# Nanobody design against an Amycolatopsis DUF4352 protein

The target is a DUF4352 domain-containing protein from Amycolatopsis.

Target sequence: MARQSVDTQQVTLTGTDAGGTSPTAEGDIVDTGGTVFLLVSNTGASPATVTVQSQATYYGLDVEDLAVSVPAGATRAIGPLITEPFGFPASDANYKRAFVDYTGTVADLKRSVLSLT

Starting nanobody, numbered sequentially along its chain: QVQLQESGGGLVQAGGSLRLSCAASGTILSRYHTGWYRQAPGKERELVAGIFWFGLKNYADSVKGRFTISRDNAKNTVYLQMNSLKPEDTAVYYCAVDLSEGYYGSGGELYWGQGTQVTVSS

Computed backbone of the complex, before any changes:
């Protein structure tokens, strides 16, 4: 029904549990920033696609979304989730946050949103 | 000084294909947005396809699924593969690089090639 807001976890010297949780078919709302990234693991038998929606236009045309394949058994760190192409503008309730979509078997995915600062 | 040399234009029948090339000197295309623009007689110049330094692309709706932009960094060259051509695609095609400041440019500092004619007959 609604996208899930996913908290950004800070990477610390004592270690951060980056095991994550499964997304849903509705996708995520995540923070953006030059130190923010998405960590996605796929324990399933088939590849999945992680799509970070672009909110950017250039010369009047929409910039394509970032689509990343996560093969079966693989883990991908995706980022930095830079605000300029991915974050919503100040006129939106989701200002500076991004929408992330998942295709494939979402129950086989785990994701975390992490930042170094 | 930035120089862009387009090639690959010509006359082709509807449904056919052409591949345009834009070879650059005086700049490194992989650091900027490079795009193919077109201008038909009596119309404004429009962006057809672009590729950013980070590899994402943008396309005009009228060419999505038919045109593909790509970049060969070793040759400092950007290509436009044009498939399923229609008479409406007839125009002069220009390559331009955006040297403006910012994460992906602003469209404010475009350097243009001289253009190459594409003519698609019935």
């Amino acid at each position: 029904m609604a996208r899930q807001s996913v908290d950004t976890q800070q990477v610390t010297l004592t270690g951060t549990d980056a095991g994550g949780t499964s997304p849903t078919a509705e996708g995520d709302i995540v923070d953006t920033g030059g130190t923010v990234f998405l960590l996605v693991s796929n324990t399933g038998a088939s590849p999945a696609t992680v799509t970070v929606q672009s909110q950017a236009t250039y010369y009047g045309l929409d910039v394509e979304d970032l689509a990343v394949s996560v093969p079966a058994g693989a883990t991908r760190a995706i980022g930095p989730l830079i605000t300029e192409p991915f974050g919503f503008p100040a006129s939106d309730a989701n200002y500076k946050r991004a929408f992330v979509d998942y295709t494939g078997t979402v129950a086989d995915l785990k994701r975390s949103v992490l930042s170094l600062t | 000084q930035v120089q862009l040399q387009e090639s690959g234009g010509g006359l082709v029948q509807a449904g056919g294909s052409l591949r345009l090339s834009c070879a650059a000197s005086g700049t490194i295309l992989s650091r900027y947005h490079t795009g193919w623009y077109r201008q038909a007689p009596g119309k404004e110049r429009e962006l057809v396809a672009g590729i950013f330094w980070f590899g994402l692309k943008n396309y005009a709706d009228s060419v999505k699924g038919r045109f593909t932009i790509s970049r060969d960094n070793a040759k400092n060259t950007v290509y436009l593969q044009m498939n399923s051509l229609k008479p409406e695609d007839t125009a002069v095609y220009y390559c331009a690089v955006d040297l403006s400041e910012g994460y992906y440019g602003s469209g404010g500092e475009l350097y243009w090639g001289q253009g190459t004619q594409v003519t698609v007959s019935s």

All structures and outcomes here are computed predictions, not measurements.

## The CDR loops around target Tyr58

Does p.Tyr59Leu + p.Gly105Phe raise, lower or preserve predicted binding? It raises it. In the binder's CDR3, Gly105 only grazes target Tyr58, whereas Phe105 lies against target Ala56, Tyr58, Val63, Glu84 and Pro85. Binder Tyr103 and Tyr104 give up some packing, and binder position 59 stays at the fringe of target Leu61 and Asp62. A ring plausibly suits this largely nonpolar patch, but the two changes are not tested apart. Both carry forward into the reference, the best design so far, on which the next is built and against which it is judged.

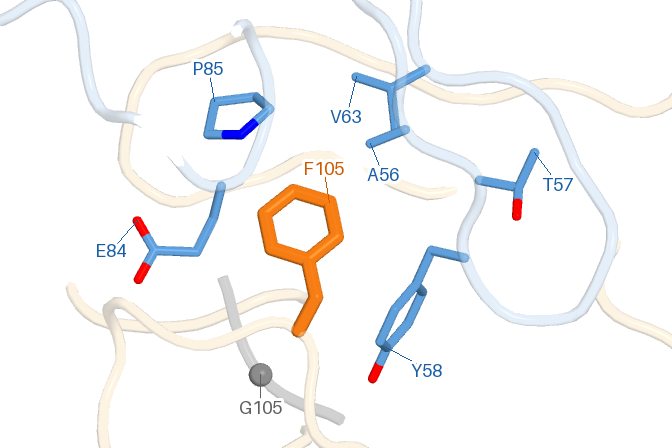
Binder p.Gly105Phe near target Ala56, Tyr58, Val63 and Pro85, with the old binder laid onto the new pose, the old residue gray, the new orange and the target blue. The close-ups each come from a single predicted structure, whose polar contacts are dashed; the text goes by what most predictions agree on, which may be fewer bonds.

Would p.Phe105Met help or hurt the modelled interaction? Neither, really. Methionine keeps the contacts with target Ala56, Glu84 and Pro85 but loses those with Tyr58 and Val63. A flexible nonpolar chain apparently serves about as well as the ring. The reference keeps Phe105.

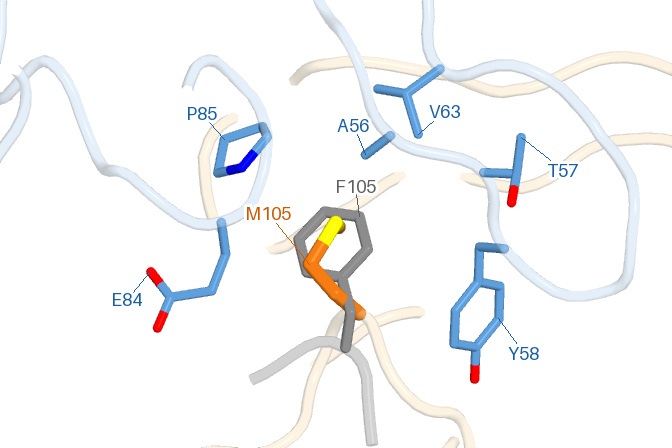
Binder p.Phe105Met beside target Ala56, Tyr58, Val63, Glu84 and Pro85.

Is the interaction likely to be reinforced by p.Leu59Ser + p.Asp98Gly? No, it is predicted to be undermined. Binder Asp98 hydrogen-bonds to target Tyr58 and rests against it, and glycine does neither. Binder Ser59 just brushes target Leu61. Elsewhere, two hydrogen bonds appear while some packing on target Leu61 and Val63 is lost. Removing a carboxylate suited to a tyrosine hydroxyl is a plausible cost, although the serine may contribute.

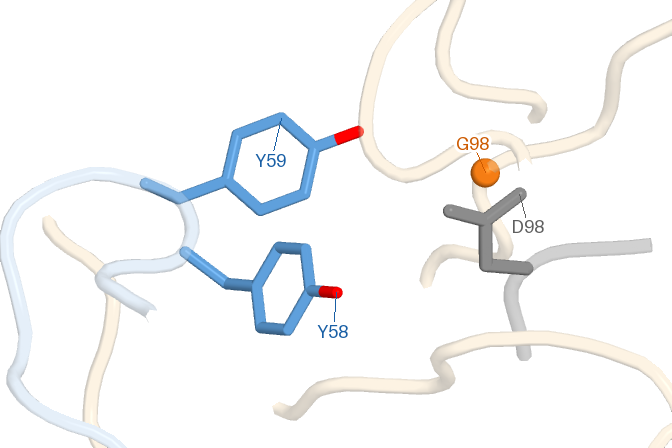
Binder p.Asp98Gly beside target Tyr58 and Tyr59.

Would p.Leu56Asn + p.Lys57Ala disrupt binding? Yes, predicted binding is severely disrupted. In the reference, binder Leu56 nestles among target Val63, Glu64, Leu66 and Phe86, while binder Lys57 pairs backbone to backbone with target Glu64. The new design cannot be placed reliably, so its contacts are unknown. Alanine retains the backbone groups needed for pairing, which casts suspicion on the polar asparagine without isolating it.

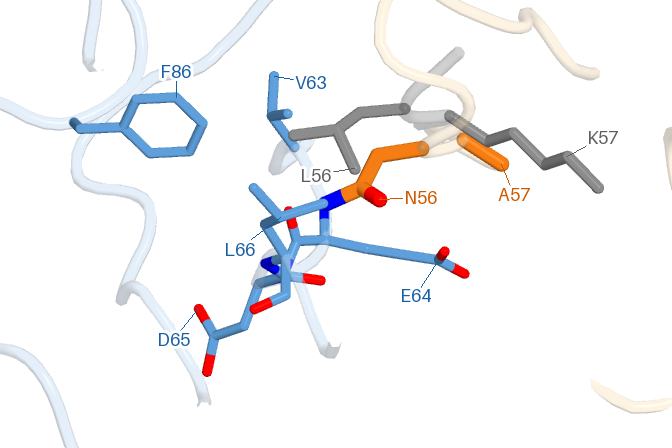
Binder p.Leu56Asn + p.Lys57Ala with target Val63, Glu64, Leu66 and Phe86.

Which direction does computed binding move with p.His33Leu + p.Phe105Tyr? Downward. In the binder's CDR1, Leu33 touches target Tyr58 as histidine does, but Tyr105 in CDR3 holds none of the phenylalanine's contacts. Its added hydroxyl may fit the patch poorly, though losing the histidine could also matter.

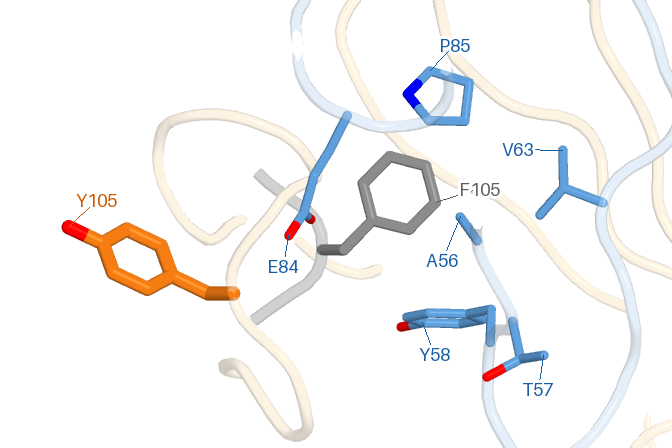
Binder p.Phe105Tyr with target Ala56, Tyr58, Val63, Glu84 and Pro85.

Could p.Phe52Val + p.Phe105Tyr give the binder a tighter hold? No, a looser hold is predicted. Binder Phe52 lies against target Tyr58 and Val63, while the shorter valine scarcely reaches Val63. Binder Tyr105 retains only target Tyr58, and the framework loses some packing on target Tyr59 and Leu61. Thinner coverage of this surface may explain the decline, with either change responsible.

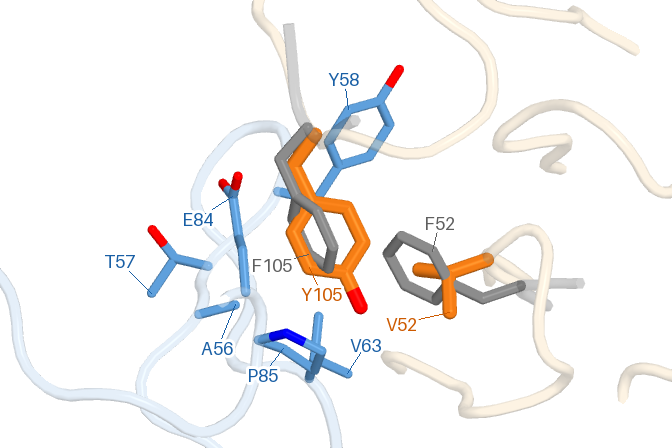
Binder p.Phe52Val + p.Phe105Tyr near target Ala56, Tyr58, Val63 and Pro85.

## CDR2 along target Leu61 to Leu66

Does p.Phe52Leu + p.Leu56Thr raise, lower or preserve predicted binding? It lowers it sharply. Both original binder residues meet target Val63, with Phe52 also reaching target Tyr58 and Leu56 reaching target Leu66 and Phe86. No trustworthy complex emerges afterward. Threonine is shorter and more polar than leucine and may fill its place badly, but the pair leaves each change's share unresolved.

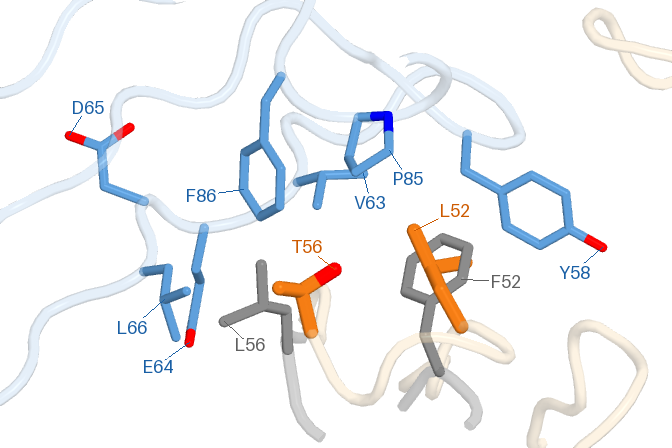
Binder p.Phe52Leu + p.Leu56Thr with target Tyr58, Val63, Leu66 and Phe86.

Would p.Leu56Arg help or hurt the modelled interaction? It hurts greatly, leaving the binder without a dependable position on the target. This single change isolates binder position 56. Target Val63, Leu66 and Phe86 offer a greasy surface that suits leucine, and a long, charged arginine probably cannot settle there, even with target Glu64 nearby.

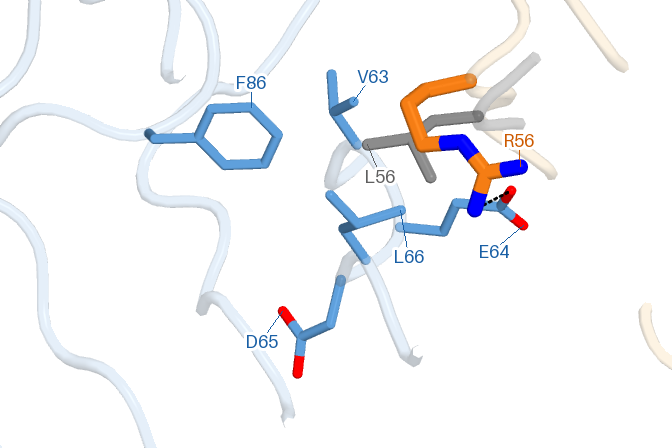
Binder p.Leu56Arg with target Val63, Glu64, Asp65, Leu66 and Phe86.

Is the interaction likely to be reinforced by p.Asn58Ile + p.Leu59Pro? No, it is predicted to be badly undermined. Binder Asn58 hydrogen-bonds to the backbone of target Tyr58 and sits against target Leu61 and Val63, while binder Leu59 makes only glancing contact. The new arrangement is too uncertain to read. Branched isoleucine might crowd the site, or proline might distort the binder's backbone.

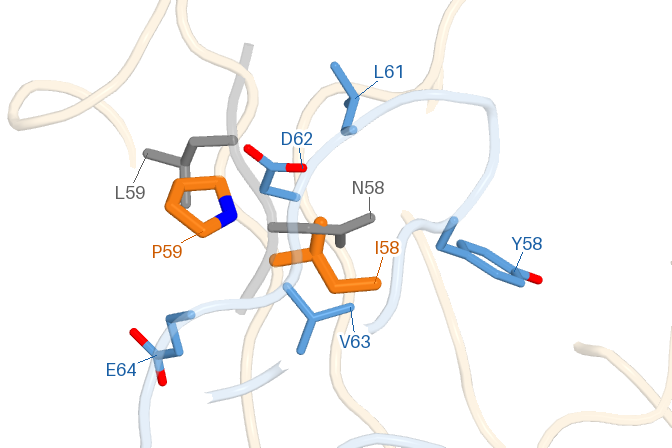
Binder p.Asn58Ile + p.Leu59Pro with target Tyr58, Leu61, Asp62 and Val63.

Would p.Lys57Thr + p.Asn58Phe disrupt binding? Yes, computed binding suffers heavily. The reference uses these positions to hydrogen-bond to the backbone of target Glu64 and Tyr58, and the new design has no reliable placement to compare. A bulky ring could push the chains apart, or threonine could disturb their pairing.

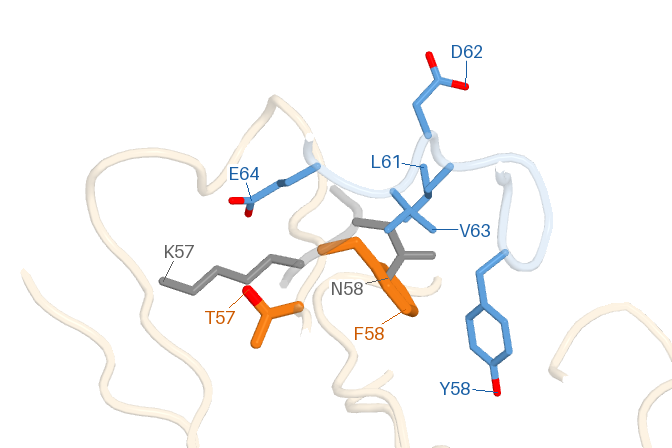
Binder p.Lys57Thr + p.Asn58Phe with target Tyr58, Leu61, Val63 and Glu64.

Which direction does predicted binding move with p.Asn58Phe + p.Phe105Ile? Downward. Binder Phe58 touches target Tyr58, Leu61 and Val63 without the asparagine's hydrogen bond. Binder Ile105 keeps only target Tyr58, against which binder Asp98 no longer packs. A ring can therefore be accommodated at binder position 58, but its bulk, the isoleucine's shorter reach or both may carry a cost.

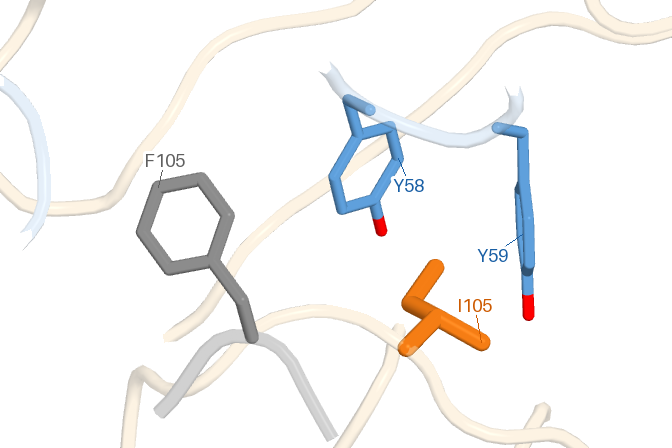
Binder p.Phe105Ile near target Tyr58 and Tyr59, with the old binder laid onto the new pose.

## The target loop at Glu84 and Pro85

Could p.Tyr104Phe give the binder a tighter hold? No, the predicted hold stays similar. Either ring only skims target Glu84, so the hydroxyl appears to contribute little. The reference keeps Tyr104.

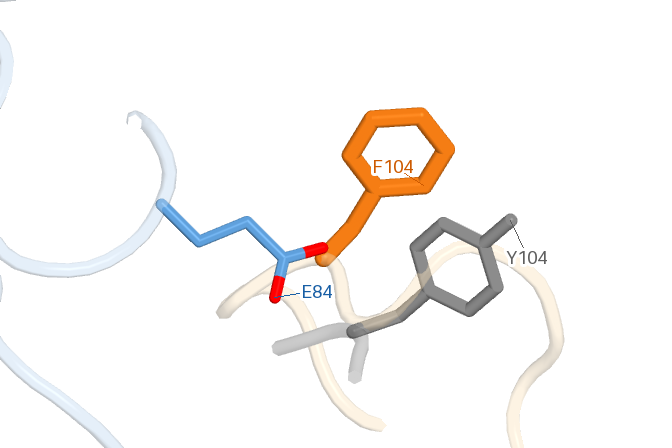
Binder p.Tyr104Phe beside target Glu84.

Does p.Phe52Leu + p.Phe54Tyr raise, lower or preserve predicted binding? It raises it, and this design becomes the reference. Binder Leu52 maintains the packing on target Tyr58 and Val63, while binder Tyr54 adds target Glu84 to the existing contact with Pro85. Binder Trp53 gains a hydrogen bond to target Glu84, and binder Asn58 gains one to the backbone of target Leu61.

Meanwhile, binder Glu101 comes near the like-charged target Glu84, and binder Ala60 and Phe105 lose contacts, the latter with target Ala56 and Tyr58. Tyrosine may suit this partly polar edge while leucine preserves the nonpolar fit, but the gain belongs to the pair.

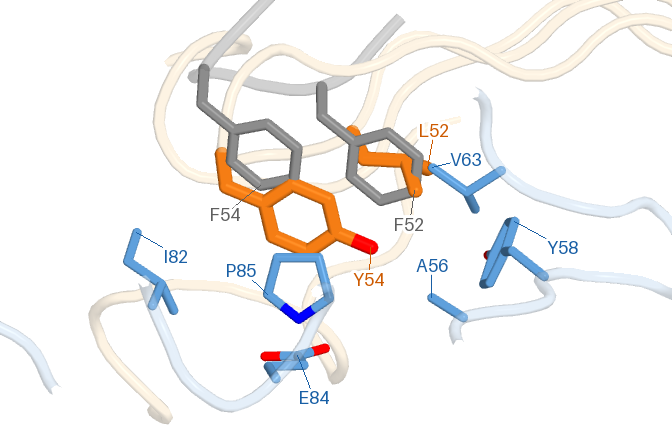
Binder p.Phe52Leu + p.Phe54Tyr near target Tyr58, Val63, Ile82, Glu84 and Pro85.

## CDR2 beside target Val63 and Glu64

Would p.Lys57Arg help or hurt the modelled interaction? Neither, really. Arginine keeps the backbone hydrogen bonds to target Glu64 and adds packing and a salt bridge with it. Surface salt bridges often yield little because water competes for both charges, which may be the case here. The reference keeps Lys57.

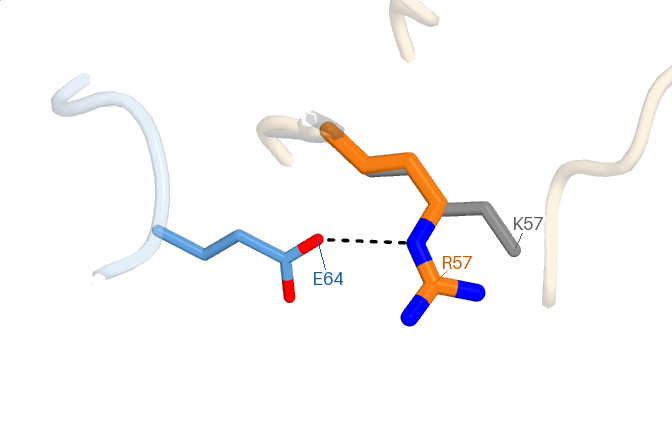
Binder p.Lys57Arg beside target Glu64.

Is the interaction likely to be reinforced by p.Leu56Gln + p.Glu101Asp? No, it is predicted to be greatly undermined. Binder Gln56 still touches target Val63, Glu64 and Phe86 and adds hydrogen bonds to the backbone of target Glu64 and Asp65, but it loses target Leu66. Binder Asp101 sits clear of target Glu84, which should ease repulsion. The changes are not separated, yet the result fits the idea that polar contacts cannot replace leucine's hydrophobic fit.

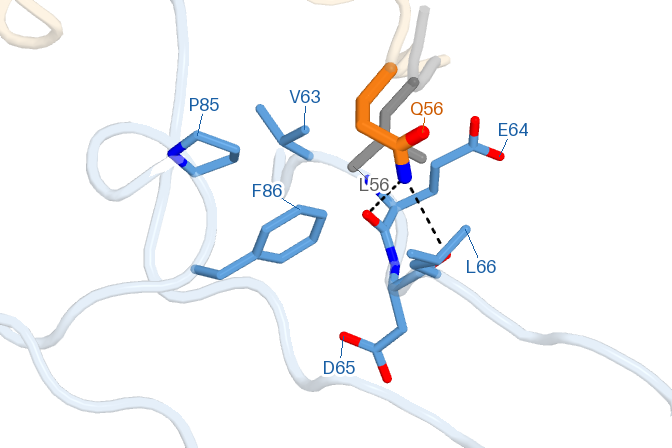
Binder p.Leu56Gln with target Val63, Glu64, Asp65, Leu66 and Phe86.

Would p.Asn58Ala disrupt binding? No, it enhances predicted binding, and the change joins the reference. Alanine gives up the hydrogen bonds to the backbone of target Tyr58 and Leu61 but still rests on target Leu61 and Val63. Binder Lys57, Ala60 and Leu110 gain packing on target Glu64, Leu61 and Tyr59, respectively, while binder Tyr37 loses its contact and binder Trp53 its hydrogen bond. A small methyl group may let the surfaces settle together, and the asparagine's bonds may not repay the cost of taking its amide out of water.

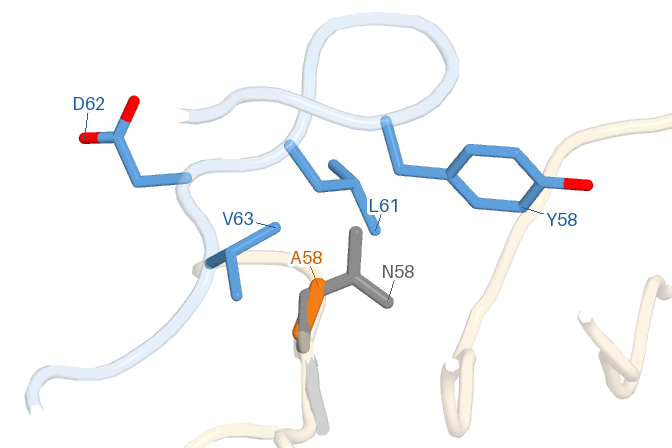
Binder p.Asn58Ala beside target Tyr58, Leu61, Asp62 and Val63.

## The CDR3 edge

Which direction does computed binding move with p.Phe105Asp? Nowhere; it stays about flat. In this reference, binder Phe105 no longer has any lasting contact with the target, and aspartate makes none either. That probably explains why so different a side chain is tolerated. The reference is unchanged.

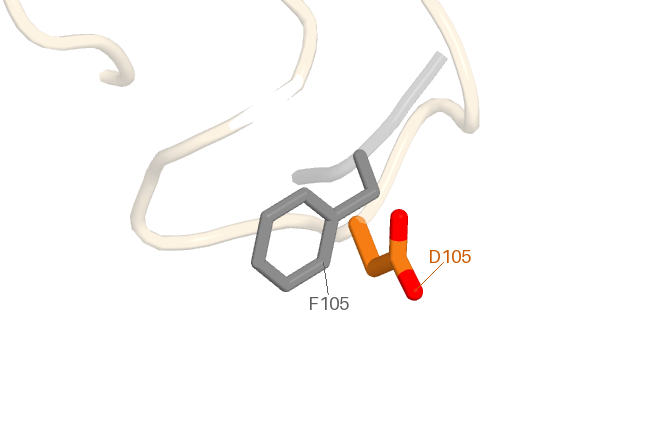
Binder p.Phe105Asp, with no target residue close enough to be drawn.

## The whole interface

The best design carries p.Phe52Leu + p.Phe54Tyr + p.Asn58Ala + p.Tyr59Leu + p.Gly105Phe. It is predicted to bind far better than the starting nanobody, and its interface is modelled with confidence.

Final sequence: QVQLQESGGGLVQAGGSLRLSCAASGTILSRYHTGWYRQAPGKERELVAGILWYGLKALADSVKGRFTISRDNAKNTVYLQMNSLKPEDTAVYYCAVDLSEGYYFSGGELYWGQGTQVTVSS

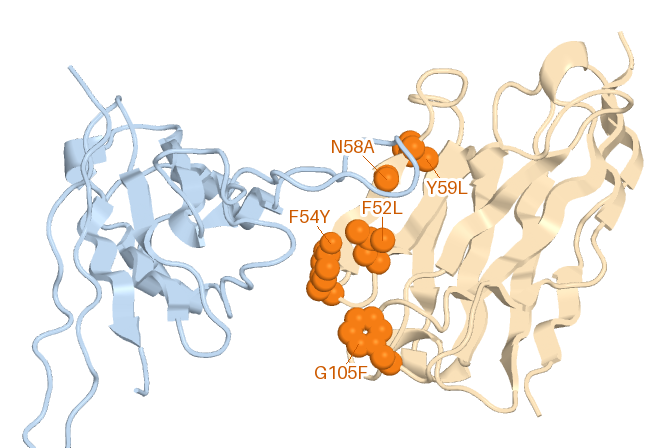
The whole final complex, with the target pale blue, the binder pale orange and the side chains that differ from the start as orange spheres.

The predictions favor an interface carried mainly by CDR2. Binder position 56 calls for leucine against target Val63, Leu66 and Phe86: every design with a polar or charged replacement fares far worse, although only arginine is tested alone and no other nonpolar residue is tried. Binder position 57 holds target Glu64 through its backbone and accepts lysine or arginine. At binder position 58, small, nonpolar alanine is preferred to asparagine. Binder Leu52 and Tyr54 are favored as a pair, the first on target Tyr58 and Val63 and the second on target Glu84 and Pro85.

Around this core, binder His33 and Asp98 meet target Tyr58, and binder Leu47, Ala60 and Leu110 cover target Tyr59 and Leu61. Binder position 104 can spare its hydroxyl, and position 105 tolerates even a charge once it is out of contact.

Above all, the predictions argue against polarity at binder position 56. With less certainty, because the changes come in pairs, they also argue against bulk at binder position 58, valine at 52, proline at 59 and glycine at 98. They favor close nonpolar fit beside the backbone pairing over simply adding hydrogen bonds or salt bridges.